# Tuning a minibinder's interface with an MmcQ/YjbR family protein

The starting design is a 63-residue helical minibinder that rests against its target, an MmcQ/YjbR family DNA-binding protein, through its first and third helices and the loops that follow them.

Target sequence: MTGDEIRKIAFKIASQLPKSELDYPFGEDIPVFKVLGKVFMLSFDLQGQKVINLKVQPEHGEMLRDVYPSIRVGYHMNKRHWISVYEAEQIDANFIQDLVETSYELVSKTLTKAQKQILAIHQHT

Starting binder: MNYSEEELRKRYKWAVVVERQDGDPESVAEAVRKAEAYAAQLRAKGVDVDEVKREGDAWLQRL

A model of the two together, with the target as the first chain:
Amino acid sequence: MTGDEIRKIAFKIASQLPKSELDYPFGEDIPVFKVLGKVFMLSFDLQGQKVINLKVQPEHGEMLRDVYPSIRVGYHMNKRHWISVYEAEQIDANFIQDLVETSYELVSKTLTKAQKQILAIHQHT
Amino acid sequence: MNYSEEELRKRYKWAVVVERQDGDPESVAEAVRKAEAYAAQLRAKGVDVDEVKREGDAWLQRL
Repeated sequence: MTGDEIRKIAFKIASQLPKSELDYPFGEDIPVFKVLGKVFMLSFDLQGQKVINLKVQPEHGEMLRDVYPSIRVGYHMNKRHWISVYEAEQIDANFIQDLVETSYELVSKTLTKAQKQILAIHQHT
Repeated sequence: MNYSEEELRKRYKWAVVVERQDGDPESVAEAVRKAEAYAAQLRAKGVDVDEVKREGDAWLQRL
């Protein structure tokens, strides 16, 4: 998949997640997705390629970087907890969906009890 | 290019974020040049550039 295709799929999935909000804290070239104020995905252009950063469990991130050459330590992020996804032919839409949803879930676990209740209510109403 | 103060603040914060990483040397060098240029323009507008830099740092810490 190209970087444009990866970004398009990731944005579609992220925009559909409960209480997902798109923001531009660094300008329109740096879209940032948040859930109740917590960042779970951002994207930027690096030397003409669109790149997405996602949160991961550290051990899972290590495995992903070992298996997929297009997955690297998070560019400009905490390297243990963030990965960068670059374009590659061996990455498909289902793989991107799993990564985005996992990042959202990891970030959602760091929410307060009140915030988690807001997510639970939103999902059932 | 004449960015508004709001746009300069956002662009400066991203340039500072980029320059703090152990990324590609060319990208870091470009971020340093952009940060210096944006900081100069912000100071000319009377903006406290150190406050804007601290906002970028705080954003990184929340990740």

All structures and binding changes here are computed, not measured. Target residues are always identified as such, and all others belong to the binder.

On helix 1, Lys10 and Lys13 meet the loop around target Phe26, while Trp14 lies among target Phe26, Ile30, Phe44 and His76. Val17, Val18 and Gln21 gather at target His76, and Asp22 forms a salt bridge with target Lys79. Near the C-terminus, Trp59 and Leu63 cover more hydrophobic surface. Each mutant is built from the best design so far, called the template, and compared with it.

## Helix 1 and the target's Phe26 loop

The Glu7His, Lys10Ser and Val18Thr mutant is predicted to bind worse than the template. It has no reliable pose, so any explanation rests on the old contacts. Lys10 hydrogen-bonds to the backbone of target Tyr24 and lies along target Pro25, Phe26 and Gly27, a reach that serine probably cannot match.

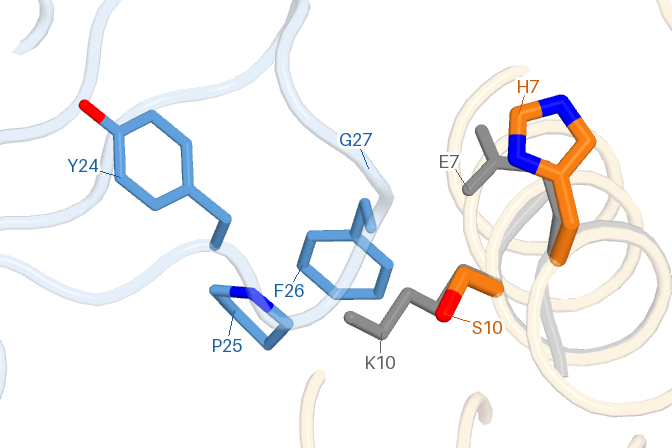
Lys10Ser and Glu7His on the template's pose near target Tyr24 to Gly27, with old side chains gray, new ones orange and target residues blue. In every panel, a dashed line is a polar contact in that particular model; the text counts only contacts that most of the models share.

Following Lys10Leu and Val17Ser, the modelled complex is less stable, and its geometry is uncertain. Leucine has no amine to donate lysine's hydrogen bond, and serine offers target His76 less nonpolar surface than valine. Either loss could matter.

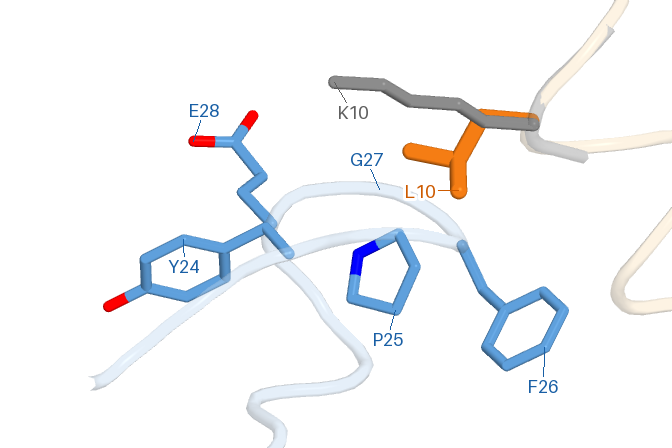
Lys10Leu on the template's pose, beside target Tyr24 to Glu28.

Next come Trp14Phe and Gln21Arg, and the computed verdict is a loss. No dependable pose emerges, but phenylalanine's smaller ring may underfill the hydrophobic site of Trp14. Arginine also adds length and charge where Gln21 meets target His76.

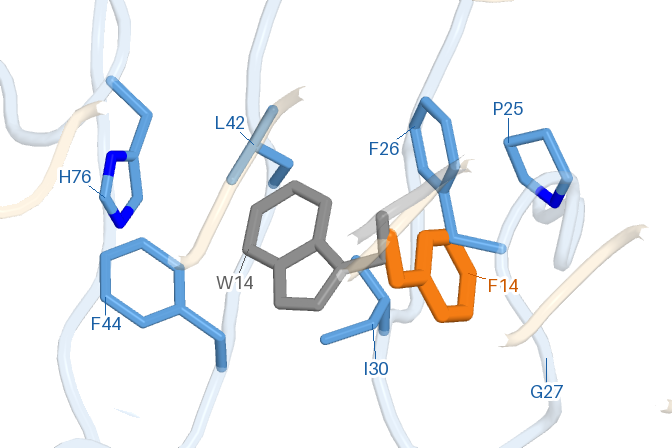
Trp14Phe on the template's pose, among target Phe26, Ile30, Leu42, Phe44 and His76.

With Glu7Tyr, Lys10Gly and Leu60Ile, predicted binding strength grows greatly, and this mutant becomes the template. The mutated residues hardly explain it: Tyr7 and helix 3's Ile60 make no lasting target contact, and Gly10 gives up lysine's hydrogen bond. The binder does shift, however. Lys13 now bonds to the backbone of target Pro25, Trp14 reaches target Leu42, and Gln21 moves from target His76 to target Met77, while Asp24 loses a bond to target Gln47. The new seating may account for the gain.

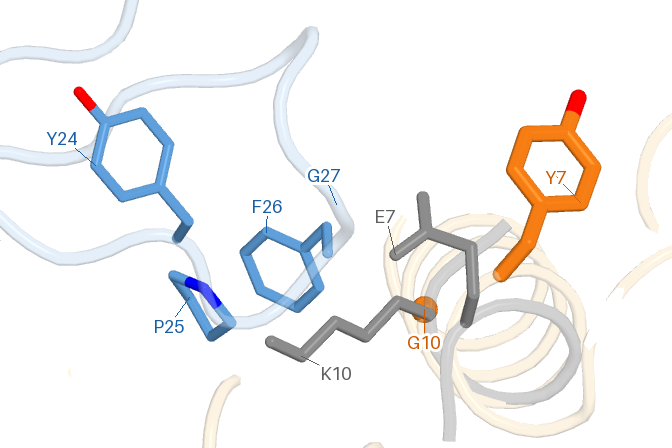
Lys10Gly and Glu7Tyr beside target Tyr24 to Gly27.

## The hydrophobic center and its rim

For binding to the target, Gly10Val, Val17Tyr and Ser27Glu are predicted to be very harmful. In the template, Gly10 and Val17 lie by target Phe26, and Ser27 on helix 2 grazes target His76. All three replacements are larger, so crowding is plausible, though there is no trustworthy pose to confirm it.

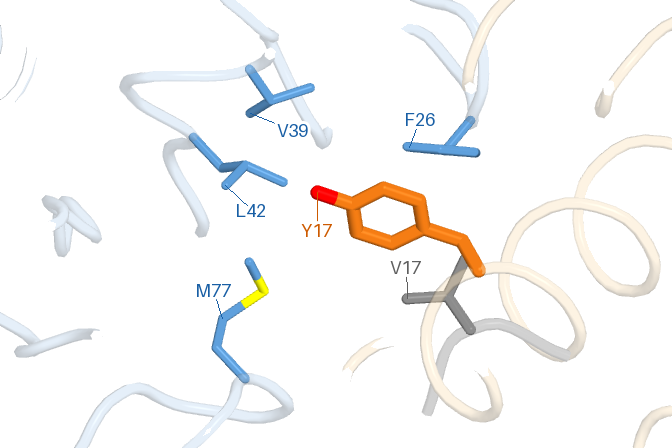
Val17Tyr with target Phe26, Val39, Leu42 and Met77.

Set against the template, the Gly10Leu, Trp14Val and Val18Ile mutant has far worse computed binding and no clear placement. Valine probably cannot span the surface that tryptophan covers, from target Phe26 across to target His76, and leucine adds bulk beside the target loop.

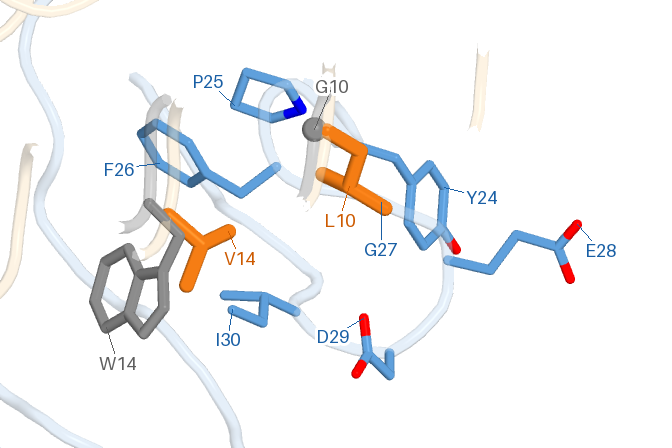
Trp14Val and Gly10Leu on the template's pose, with target Tyr24 to Ile30.

After Asp22Glu, Trp59Tyr and Leu63Arg, the complex is expected to be far less stable. Its pose is unresolved, but the old contacts suggest three risks. Glutamate may misplace the carboxylate that engages target His76 and Lys79. Tyrosine offers a smaller ring to target Pro25, Phe26, Lys34 and Val39, and arginine brings charge to the nonpolar target Val39 and Met77.

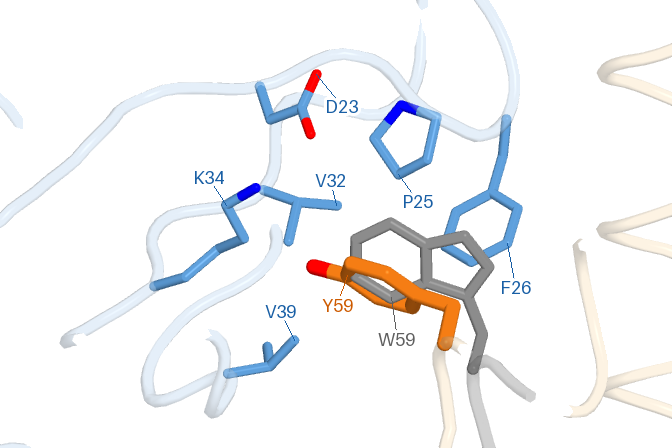
Trp59Tyr on the template's pose, near target Pro25, Phe26, Lys34 and Val39.

For Gly10Asn, Trp14Arg and Leu63Val, the predicted verdict is a large loss. In a shifted pose, Asn10 bonds to the backbone of target Phe26, but Arg14 lacks tryptophan's contacts with target Ile30, Leu42 and His76. Val63 leaves target Val39 and Met77, and Arg11 loses its salt bridge to target Asp29. The new bond and fresh packing by Val18 apparently cannot compensate.

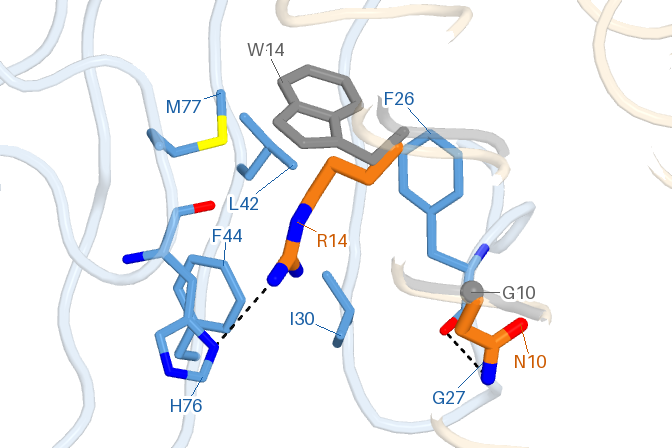
Trp14Arg and Gly10Asn near target Phe26, Phe44 and Met77, with the template laid onto the new pose.

With Gly10Lys and Gln61Pro, modelled binding strength shrinks sharply, leaving no credible pose. Gln61 only brushes target Lys38, so little direct contact is at stake. Proline might disturb the end of helix 3, or lysine might fit poorly in this setting, but the pair cannot be separated here.

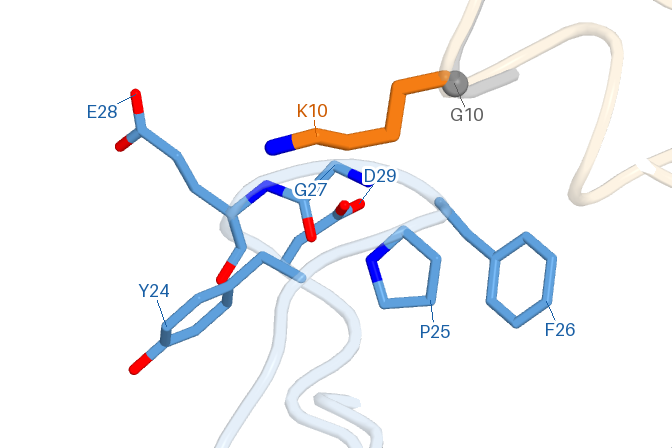
Gly10Lys on the template's pose, beside target Tyr24 to Asp29.

Together, Val18Tyr, Asp22Leu and Gln61Glu do great harm to predicted binding. The mutant cannot be placed with confidence, but leucine cannot reproduce Asp22's hydrogen bond to target His76 or its salt bridge to target Lys79. Tyrosine may also be too large for valine's spot against that histidine.

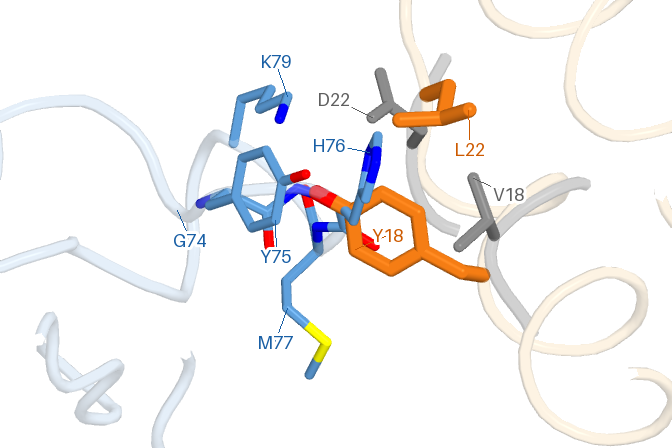
Val18Tyr and Asp22Leu on the template's pose, near target Tyr75, His76, Met77 and Lys79.

The Tyr7Glu and Lys13Ile mutant is computed to bind far worse than the template, with no settled pose. Isoleucine cannot keep Lys13's bond to the backbone of target Pro25. With glycine at position 10, that may leave the target loop poorly held.

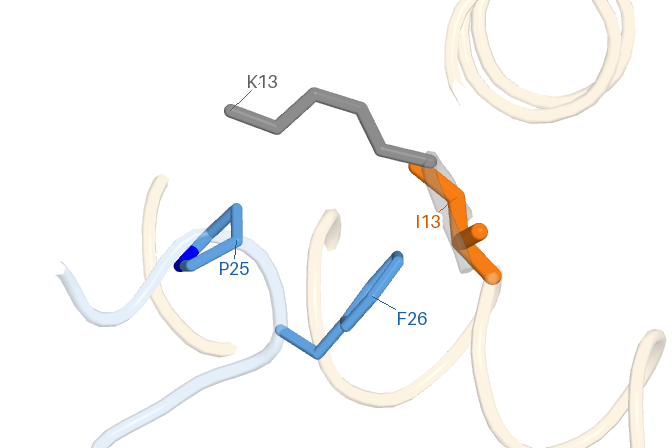
Lys13Ile beside target Pro25 and Phe26.

Following Trp14Gln and Arg62Glu, the predicted complex is much less stable. As the binder shifts, Glu62 replaces a like-charge pairing with a salt bridge to target Lys34, and Gln14 bonds to the backbone of target His76. Yet position 14 loses target Ile30 and Phe44, and position 62 loses its backbone bond to target Val39. The new polar contacts seem a poor trade.

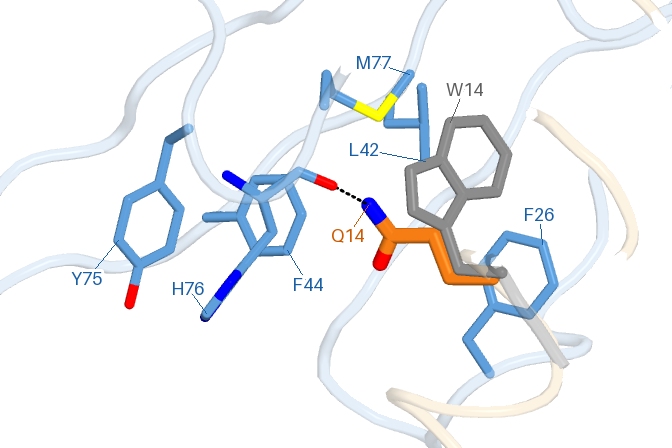
Trp14Gln near target Phe26, Leu42, His76 and Met77, with the template laid onto the new pose.

## The flanks, on helix 1 and the end of helix 3

For Gly10Lys and Asp57Glu, the computed verdict is a gain, and both pass into the template. Lys10 again bonds to the backbone of target Tyr24 and lines target Pro25 to Gly27, while Lys13 releases target Pro25. Glu57 makes no persistent target contact, so lysine is the likelier contributor, although it fares badly when paired with Gln61Pro.

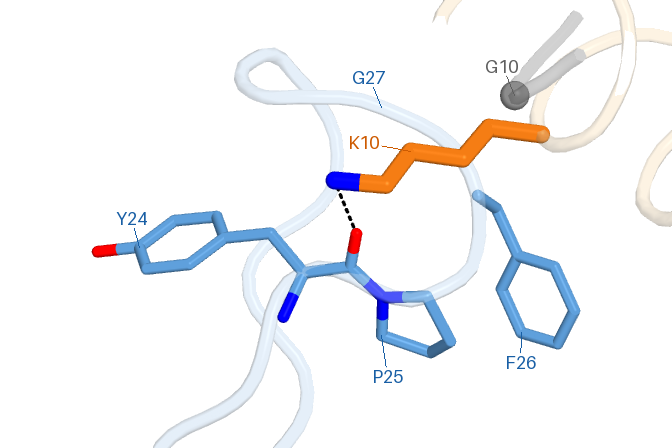
Gly10Lys with target Tyr24 to Gly27.

With Tyr7Glu and Gln61Pro, expected binding strength falls steeply, and the pose becomes uncertain. Neither original residue has much contact with the target, so the contacts do not explain this result.

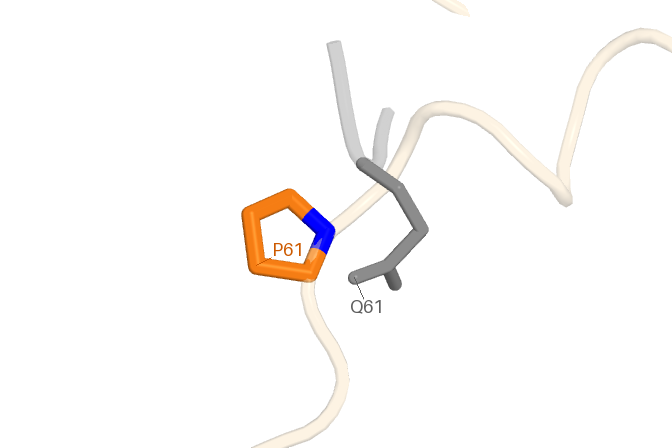
Gln61Pro on the template's pose, with no target residue close enough to draw.

The combination of Tyr7Glu, Ile60Leu and Gln61Pro is predicted to be very damaging to binding, again without a reliable pose. Restoring leucine at position 60, where isoleucine has no regular target contact, does not rescue the other two mutations.

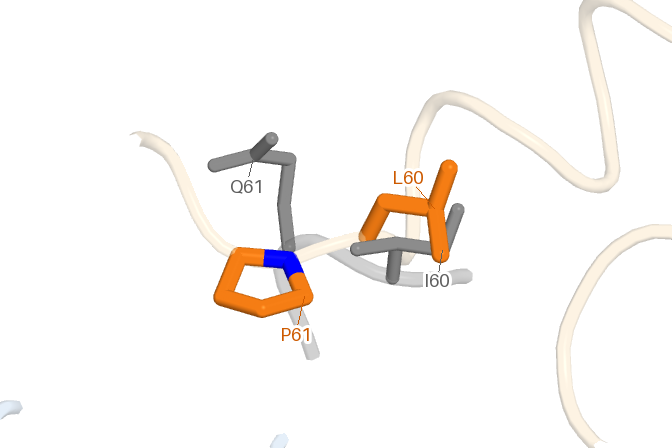
Gln61Pro and Ile60Leu on the template's pose, with no target residue within drawing range.

The Tyr7Glu, Lys13Ile and Gln61Pro mutant is predicted to bind better than the template and replaces it. Glu7 lies against target Gly27 and Glu28 and bonds to the latter's backbone, despite the negative charges of target Glu28 and Asp29. Ile13 keeps the contact with target Phe26, and Pro61 just skims target Lys38. Trp14 gains target Met77 and Arg62 bonds to the backbone of target Gly37, while Val17 leaves target Phe26.

Only Lys13Ile separates this mutant from the Tyr7Glu and Gln61Pro pair, so it earns the credit in this background. Perhaps a nonpolar partner suits target Phe26 once Lys10 holds the loop's backbone, a bond unavailable to the earlier Ile13 mutant.

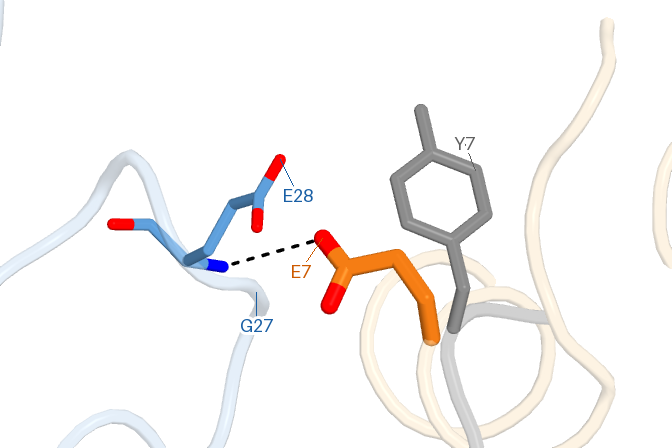
Tyr7Glu beside target Gly27 and Glu28.

## The whole interface

This last mutant is the best overall, with far better predicted binding than the start. Positions 7 and 10 have returned to their original residues, leaving Lys13Ile, Asp57Glu, Leu60Ile and Gln61Pro as the net changes.

Final binder: MNYSEEELRKRYIWAVVVERQDGDPESVAEAVRKAEAYAAQLRAKGVDVDEVKREGEAWIPRL

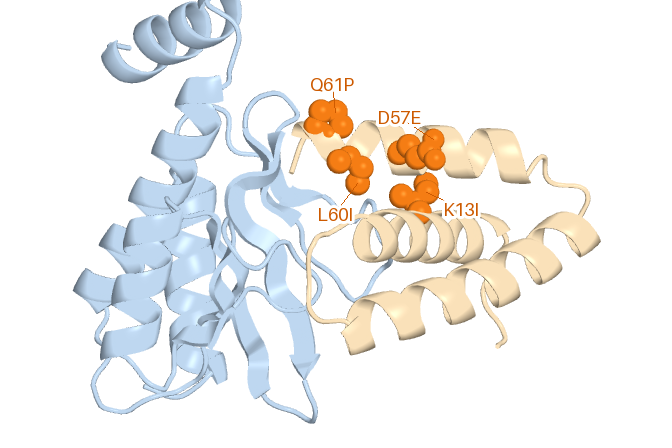
The final complex, with the target pale blue, the binder pale orange and side chains that differ from the start as orange spheres.

The predictions favor large aromatic side chains around target Phe26: Trp14 reaching target Ile30, Leu42, Phe44, His76 and Met77, and Trp59 extending to target Val39. Along the target's Phe26 loop, the favored design combines Lys10 for backbone hydrogen bonding, Ile13 for nonpolar packing and Arg11 for a salt bridge to target Asp29. It keeps compact Val18 and Ser27 by target His76, polar Gln21 and Asp22 along target Met77 to Lys79, and Arg62's backbone bond and Leu63's aliphatic side chain at target Val39.

The predictions disfavor mutants that shrink either tryptophan, make position 14 polar, put tyrosine at 17 or 18, or replace Asp22 or Leu63, although each of these changes comes with others. Choices at 7, 10, 13 and 61 are best judged in combination, since the same mutation appears in both predicted gains and predicted losses.